Q: The target is the HTH-type transcriptional activator hxlR from Fusobacterium.

Target sequence: MREITCPLEAIFYILRGKWSPMIVWRARLGNQRLTDLKKDILNCNEKMLIQHINELLDYGVLEKIEFDVYPKHTEYRLTKFGWSLIPVLAKFQEIGIGYLQNSQLLTKEK

Starting minibinder: GEDDESNALVFKNELLMLALVYGIDLPEEALKRAAEKFKERQPGKMDFDEFDKKISSPEVFSKSMKVARKFKESGSEDYDKFIDDVLDILFQ

This is the structural model for those sequences.
């Protein structure tokens, strides 16, 4: 893949695929553990989920919080940059709801 | 309980999301009252999974976005009414 220099292309690359936008959207609700994301994001096995989390860490969308007090665990939260993506995702959600409602109506009539 | 505190935090984060989308300058004092208002509205203890499903539903999301847009367009600074309108959607 060529180096990304277009700002829109960079954002679409970060949010590419089925899982990354869902992870970012879920993180708006507060800090997320891997078990929280596994429960809420169906059909994504643990290996794939960890891969996508690591990509979002690399892009600076998420940051890792490690708790060294027993029981030890890791949480993930949105960075300031990650939070800047949320209004965009909210507008996509609004548009998608409208699209799905229209498609469902047209499908039912056929 | 602990679910009450967790759900109040989720509600606060959702209000912050709505405010960010529409450029609402939600004061910190209003956010503190929001957590109190949420706890007062919750009959008994709603478990975390039940609240998560409610706040995540397309219907609640769409209605909440409309409330936030209307609040911003009105120029109102009655943040308590904004919070109450969102709570009404959640507890209908």
């Amino acid at each position: 893949m060529r180096e990304i220099t277009c700002p829109l292309e960079a954002i679409f690359y970060i949010l590419r695929g089925k899982w990354s936008p869902m992870i970012v959207w879920r993180a708006r609700l507060g800090n997320q553990r891997l078990t929280d994301l596994k429960k809420d994001i169906l059909n994504c096995n643990e290996k794939m989920l960890i891969q996508h989390i690591n990509e979002l860490l690399d892009y600076g969308v998420l940051e890792k919080i490690e708790f060294d007090v027993y029981p030890k665990h890791t949480e993930y939260r949105l960075t300031k940059f990650g939070w800047s993506l949320i209004p965009v995702l909210a507008k996509f959600q609004e548009i998608g709801i409208g699209y799905l409602q229209n498609s469902q109506l047209l499908t039912k009539e056929k | 309980g602990e679910d009450d505190e967790s759900n109040a935090l989720v509600f606060k984060n959702e209000l912050l999301m709505l405010a960010l989308v529409y450029g609402i300058d939600l004061p910190e004092e209003a956010l503190k009252r929001a957590a109190e208002k949420f706890k007062e509205r919750q009959p008994g203890k709603m478990d975390f999974d039940e609240f998560d499903k409610k706040i995540s539903s397309p219907e609640v999301f769409s209605k909440s976005m409309k409330v936030a847009r209307k609040f911003k367009e009105s120029g109102s600074e009655d943040y308590d009414k904004f919070i109450d309108d969102v709570l009404d959607i959640l507890f209908q």

A: All structures and binding effects described here are predicted, not measured.

Q: With the starting binder as the template, what does D49N/M65E do?

A: The binder's Asp49, in helix 3, forms a salt bridge with target Lys39, and its Met65, in helix 4, rests against target Glu94. The variant comes out behind in the prediction, with no reliable pose. Losing a charge pair and putting two acids together could each contribute.

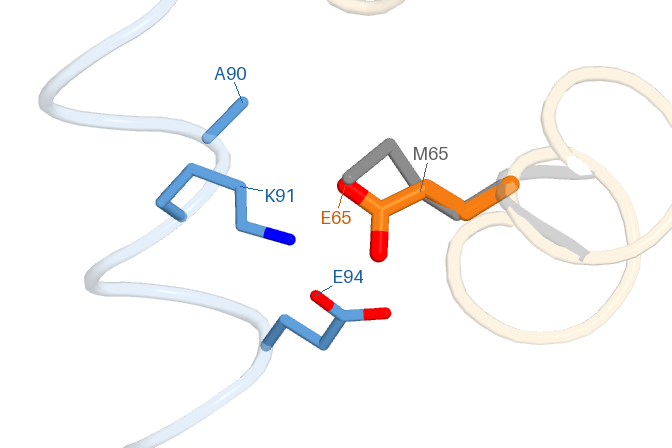
M65E overlaid on the template's pose near target Ala90, Lys91 and Glu94, with the old side chain gray, the new one orange and target residues blue. The close-ups each come from a single predicted structure, whose polar contacts are dashed; the text counts only contacts that most of the models share.

Q: What about E14Q?

A: Glu14, in binder helix 1, pairs with target Arg28. The prediction puts this variant behind and cannot place it confidently. Glutamine is similar in size but neutral, which suggests that the charge matters.

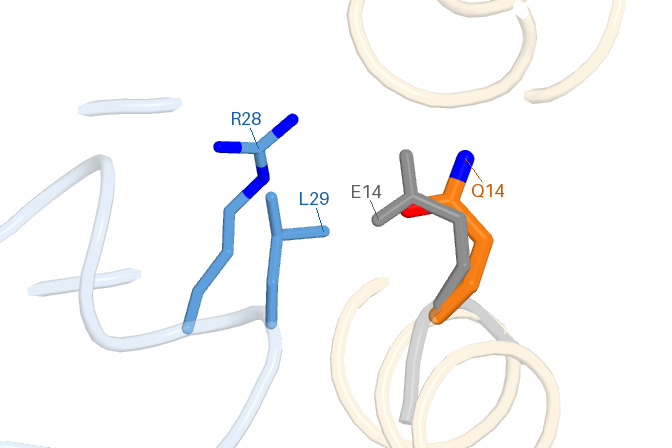
E14Q beside target Arg28 and Leu29.

Q: How does L20W/F61W fare?

A: Leu20, in binder helix 1, touches target Pro87, while Phe61, in helix 4, sits among target Trp25, Ala90, Gln93, Glu94 and Ile97. The pair comes out behind. Its pose is uncertain, though tryptophan may be too bulky at either site.

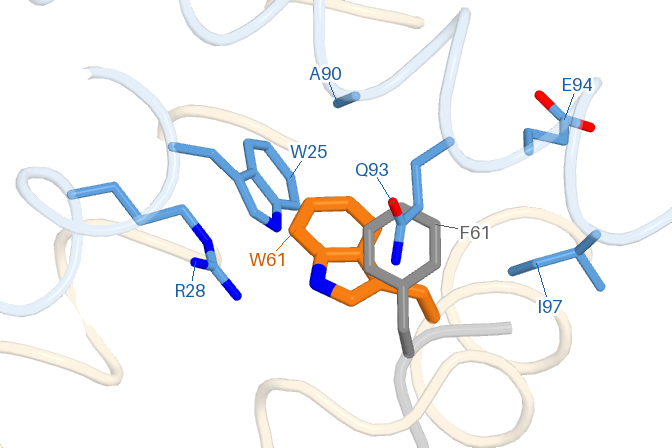
F61W among target Trp25, Arg28, Ala90, Gln93, Glu94 and Ile97.

Q: And P58N?

A: Pro58, in binder helix 4, lies against target Ile97. This variant comes out far ahead in the prediction and becomes the template. Asn58 touches the same residue, so the contacts do not explain the gain. Releasing proline's constraint on the backbone may let the helix settle better.

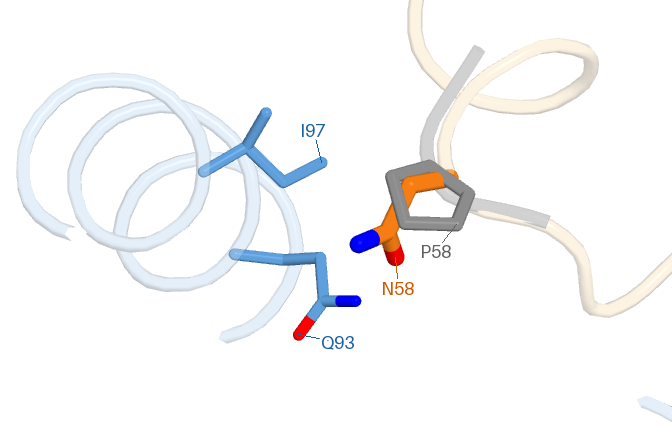
P58N near target Gln93 and Ile97.

Q: What happens with N13F/N58W?

A: Asn13, in binder helix 1, touches target Leu29 and hydrogen-bonds to its backbone, and binder Asn58 meets target Ile97. The variant lands far behind, without a dependable pose. Phenylalanine's side chain cannot make that hydrogen bond, and either large ring might crowd the interface.

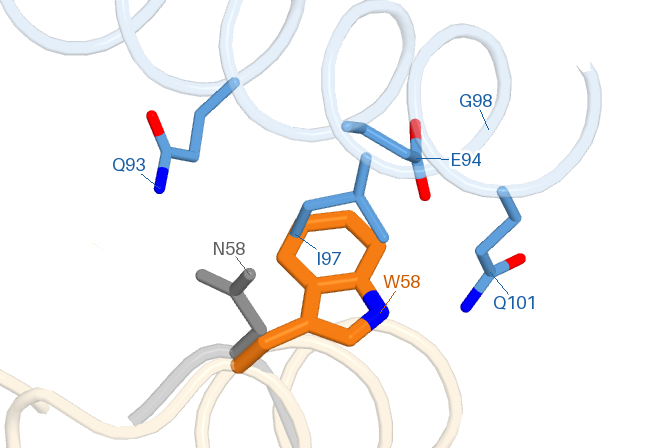
N58W overlaid on the template's pose near target Gln93, Glu94 and Ile97.

Q: What does S6R/V10A do?

A: Both sit in binder helix 1, where Ser6 has no steady partner and Val10 leans on target Leu29. The variant comes out ahead, and both changes enter the template. Arg6 forms a salt bridge with target Asp36, and Ala10 still touches Leu29. Binder Asn13 shifts its hydrogen bond to the backbone of target Arg28 and meets target Trp83, while binder Ile55 reaches Leu29. The new charge pair, a closer fit around alanine, or both could be responsible.

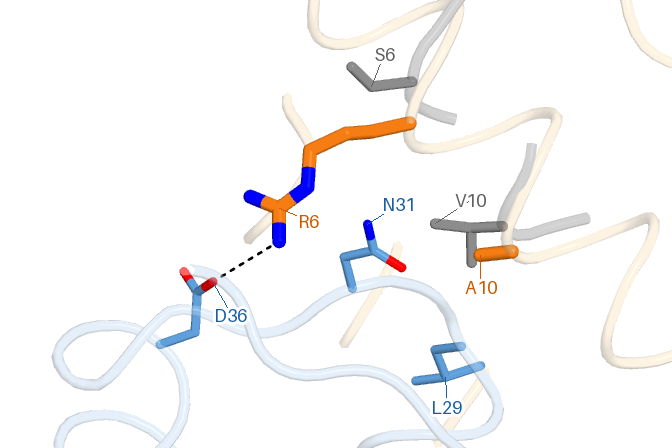
S6R/V10A with target Leu29, Asn31 and Asp36.

Q: And F91N?

A: Phe91, in binder helix 5, makes no lasting contact with the target. The prediction is about level, so the template keeps phenylalanine. Asn91 also finds no partner, which probably explains the tie, although binder Met17 and Leu20 pick up target Ala90 and Trp83, respectively.

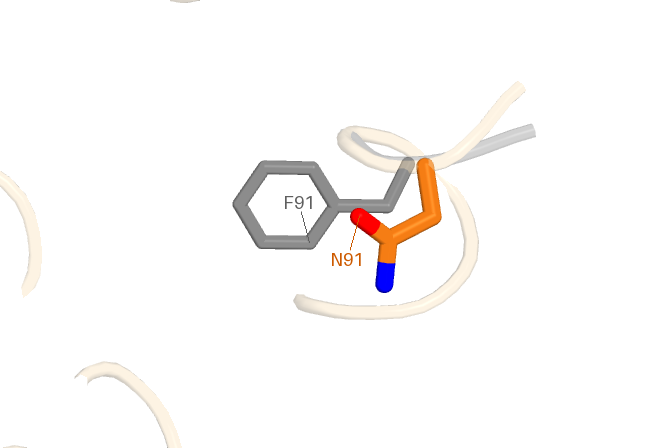
F91N, with no target residue close enough to draw.

Q: How about A10I/D52Y?

A: Binder Ala10 touches target Leu29. Asp52, in binder helix 3, pairs with target Arg26 but lies near the like charge of target Asp40. This variant comes out far behind. Ile10 still meets Leu29, and Tyr52 touches Leu29 and hydrogen-bonds to Asp40. However, the salt bridge disappears, as do binder Asn13's hydrogen bond and binder Ile55's contact. The added bulk seems a poor trade, though neither change can be singled out.

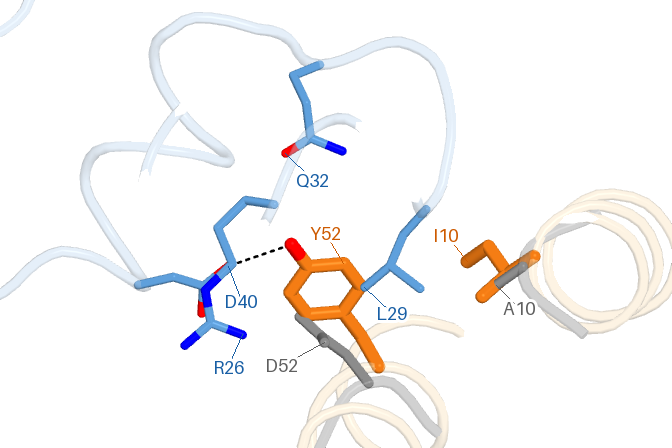
A10I/D52Y with target Arg26, Leu29, Gln32 and Asp40.

Q: What comes of D49Y/F61L?

A: Binder Asp49 pairs with target Lys39, and binder Phe61 fills the patch around target Trp25. The prediction places the variant behind. Tyr49 rests on Lys39 without a charge pair, and Leu61 loses target Ala90 and Glu94. Either weaker attraction or a less filled patch could account for it.

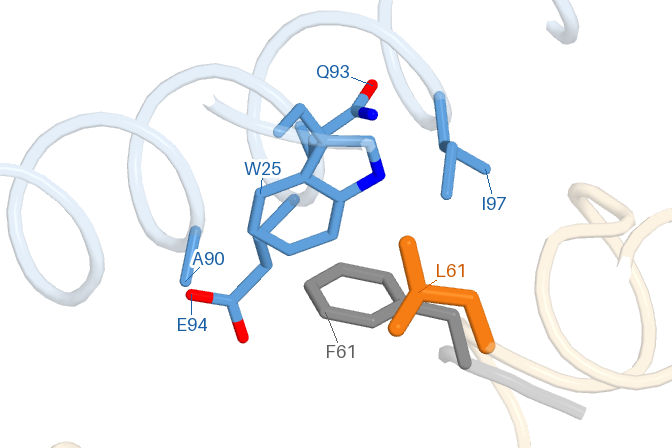
F61L among target Trp25, Ala90, Gln93, Glu94 and Ile97.

Q: And R6D?

A: Binder Arg6 bridges to target Asp36. Reversing its charge leaves the variant far behind. Asp6 has no stable contact and is probably repelled by Asp36, which supports a positive charge here.

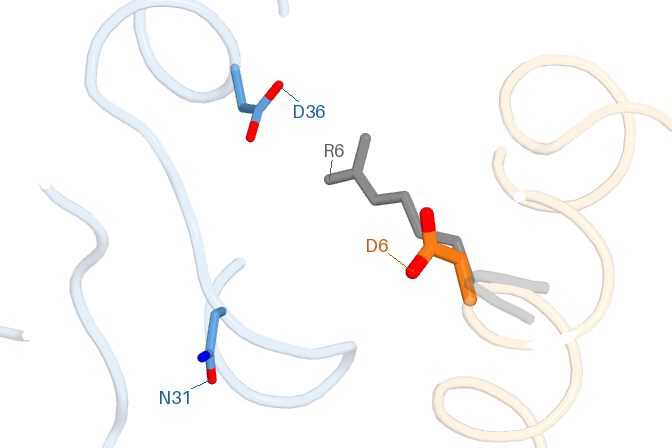
R6D near target Asn31 and Asp36.

Q: What does S56E do?

A: Ser56, in binder helix 3, hydrogen-bonds to target Arg26. The variant comes out roughly even, and serine stays. Glu56 forms salt bridges with target Arg26 and Arg28, but the cost of stripping water from these charges and fixing a flexible side chain may cancel the benefit.

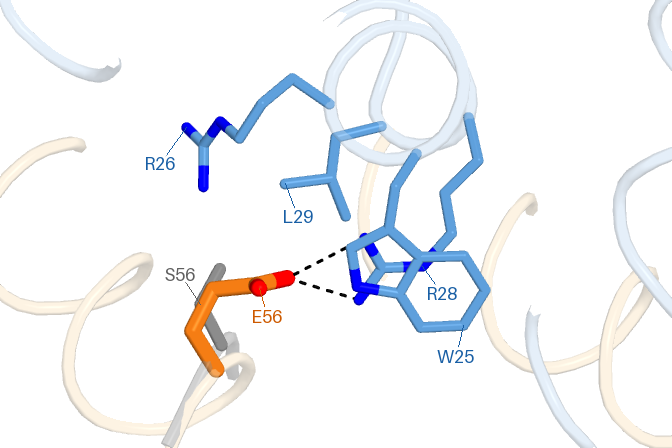
S56E with target Trp25, Arg26, Arg28 and Leu29.

Q: How does N13E/Y22E compare?

A: Binder Asn13 bonds to the backbone of target Arg28 and touches target Trp83. Tyr22, also in helix 1, only grazes target Lys91 and Glu94. The pair falls far behind in the prediction, and its placement is unresolved. Glutamate cannot donate a hydrogen bond as asparagine can, and binder Glu22 might repel Glu94.

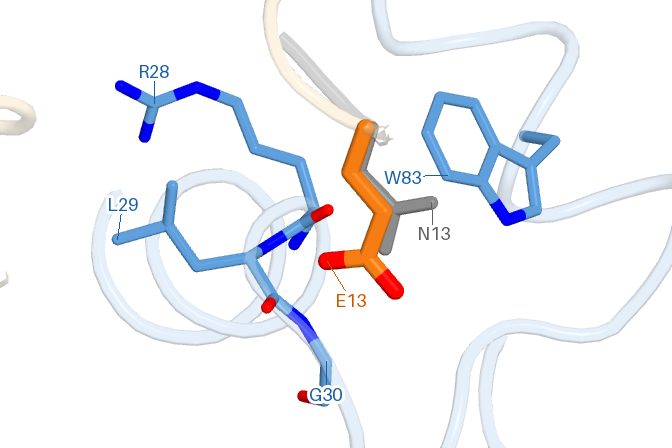
N13E overlaid on the template's pose near target Arg28, Leu29, Gly30 and Trp83.

Q: What about N13L/N58P?

A: Binder Asn13 holds that same backbone bond, and binder Asn58 touches target Ile97. The variant comes out far behind, with no trustworthy pose. Leucine has no polar side-chain group, and restoring proline undoes an earlier large gain, so both plausibly hurt.

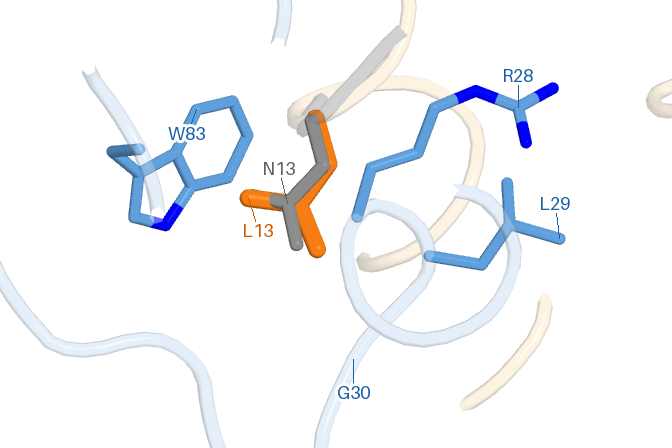
N13L overlaid on the template's pose near target Arg28, Leu29, Gly30 and Trp83.

Q: And L16K/S62L?

A: Leu16, in binder helix 1, has no consistent partner, and Ser62, in helix 4, just brushes target Ile97. The variant comes out ahead in the prediction and becomes the template. Lys16 lies against target Trp83, and Leu62 against target Glu94 and Ile97. Binder Met17 and Leu20 gain target Ala90 and Trp83, while binder Ile55 leaves target Leu29. Lysine's long, charged chain can suit an aromatic face, and leucine covers more surface than serine, so either may help.

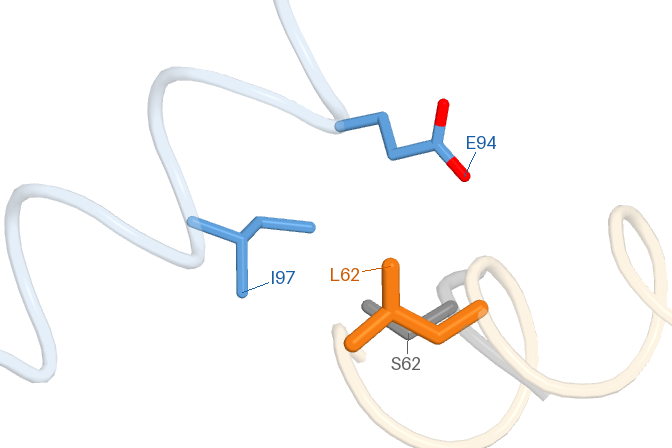
S62L beside target Glu94 and Ile97.

Q: What happens with N13Q/L20F?

A: Binder Asn13 bonds to the backbone of target Arg28, binder Leu20 touches target Pro87, and both meet target Trp83. The prediction puts this pair far behind. Gln13 rests on target Leu29 without the hydrogen bond, and Phe20 adds target Ser84. Binder Lys16, Met17 and Met65 lose target Trp83, Ala90 and Glu94, respectively. The larger side chains may push their neighbors out of position.

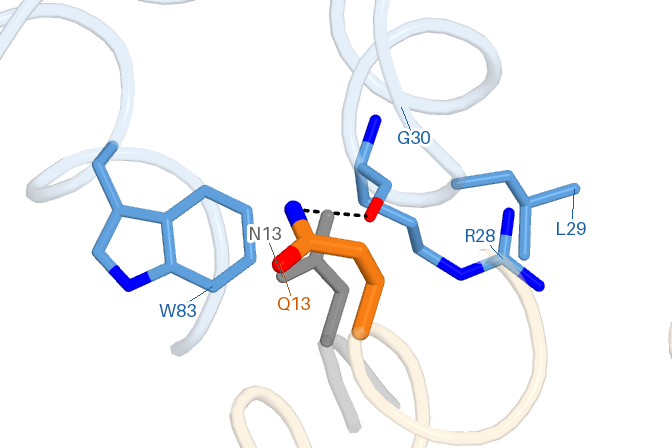
N13Q with target Arg28, Leu29, Gly30 and Trp83.

Q: How about A10G?

A: Binder Ala10 sits against target Leu29. The variant comes out about level, so alanine remains. Gly10 hardly reaches Leu29, but binder Phe48 and Ile55 now touch it, and binder Arg6 bonds to the backbone of target Asn31, perhaps compensating.

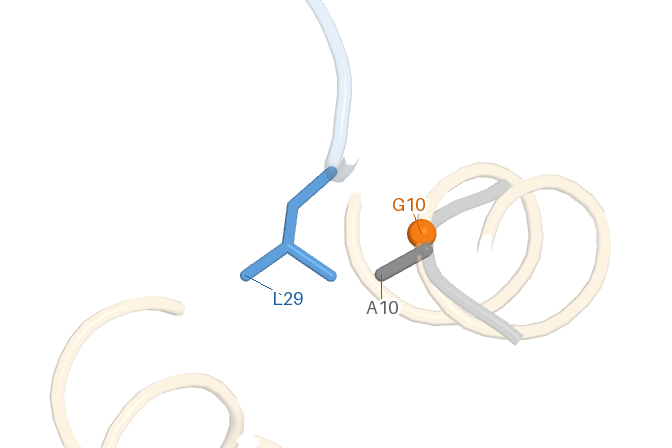
A10G beside target Leu29.

Q: What does L20F/D52N do?

A: Binder Leu20 touches target Trp83 and Pro87, and binder Asp52 pairs with target Arg26 near target Asp40. The variant comes out behind. Phe20 keeps only Pro87, Asn52 touches Arg26 without a salt bridge, and binder Lys16 and Met17 again lose Trp83 and Ala90. New links, including a salt bridge from binder Glu2 to target Arg33, apparently do not offset the lost charge pair or disturbed packing.

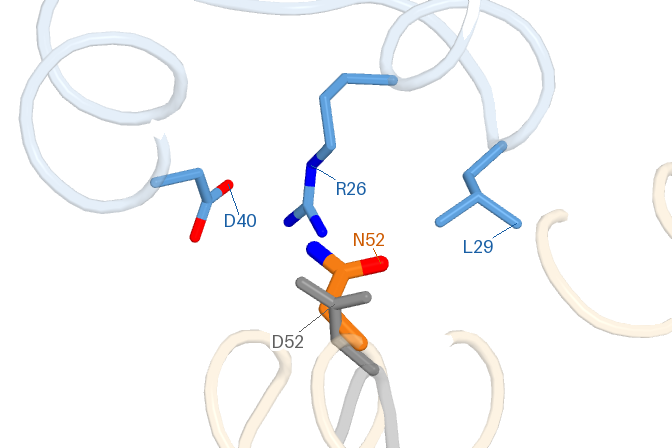
D52N with target Arg26, Leu29 and Asp40.

Q: Which design is best overall?

A: The template carrying S6R/V10A/L16K/P58N/S62L comes out far ahead of the start in the prediction, with a confidently modelled interface.

Final sequence: GEDDERNALAFKNELKMLALVYGIDLPEEALKRAAEKFKERQPGKMDFDEFDKKISSNEVFLKSMKVARKFKESGSEDYDKFIDDVLDILFQ

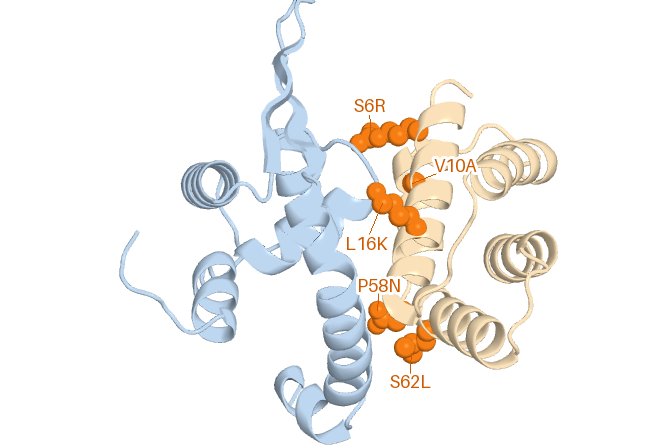
The final complex, with the target pale blue, the binder pale orange and side chains that differ from the start as orange spheres.

Q: What does this target want from a binder?

A: The predictions favor complementary charges, most clearly binder Arg6 opposite target Asp36 and binder Glu14 opposite target Arg28. Binder Asp49 and Asp52, facing target Lys39 and Arg26, also seem worth keeping, as does binder Asn13, whose short amide bonds to the target backbone. The evidence for those three comes only from paired changes.

For packing, they favor a small residue at binder position 10 against target Leu29, and binder Lys16 and Leu20 around target Trp83. Near target Ile97, they favor binder Asn58, Phe61 and Leu62, though only asparagine's benefit is isolated.

They disfavor an acid at binder position 6, neutralizing Glu14 and proline at 58. Variants that replace Asn13 or put larger aromatic rings into the interface also come out behind, and extra salt bridges at position 56 bring no clear predicted gain.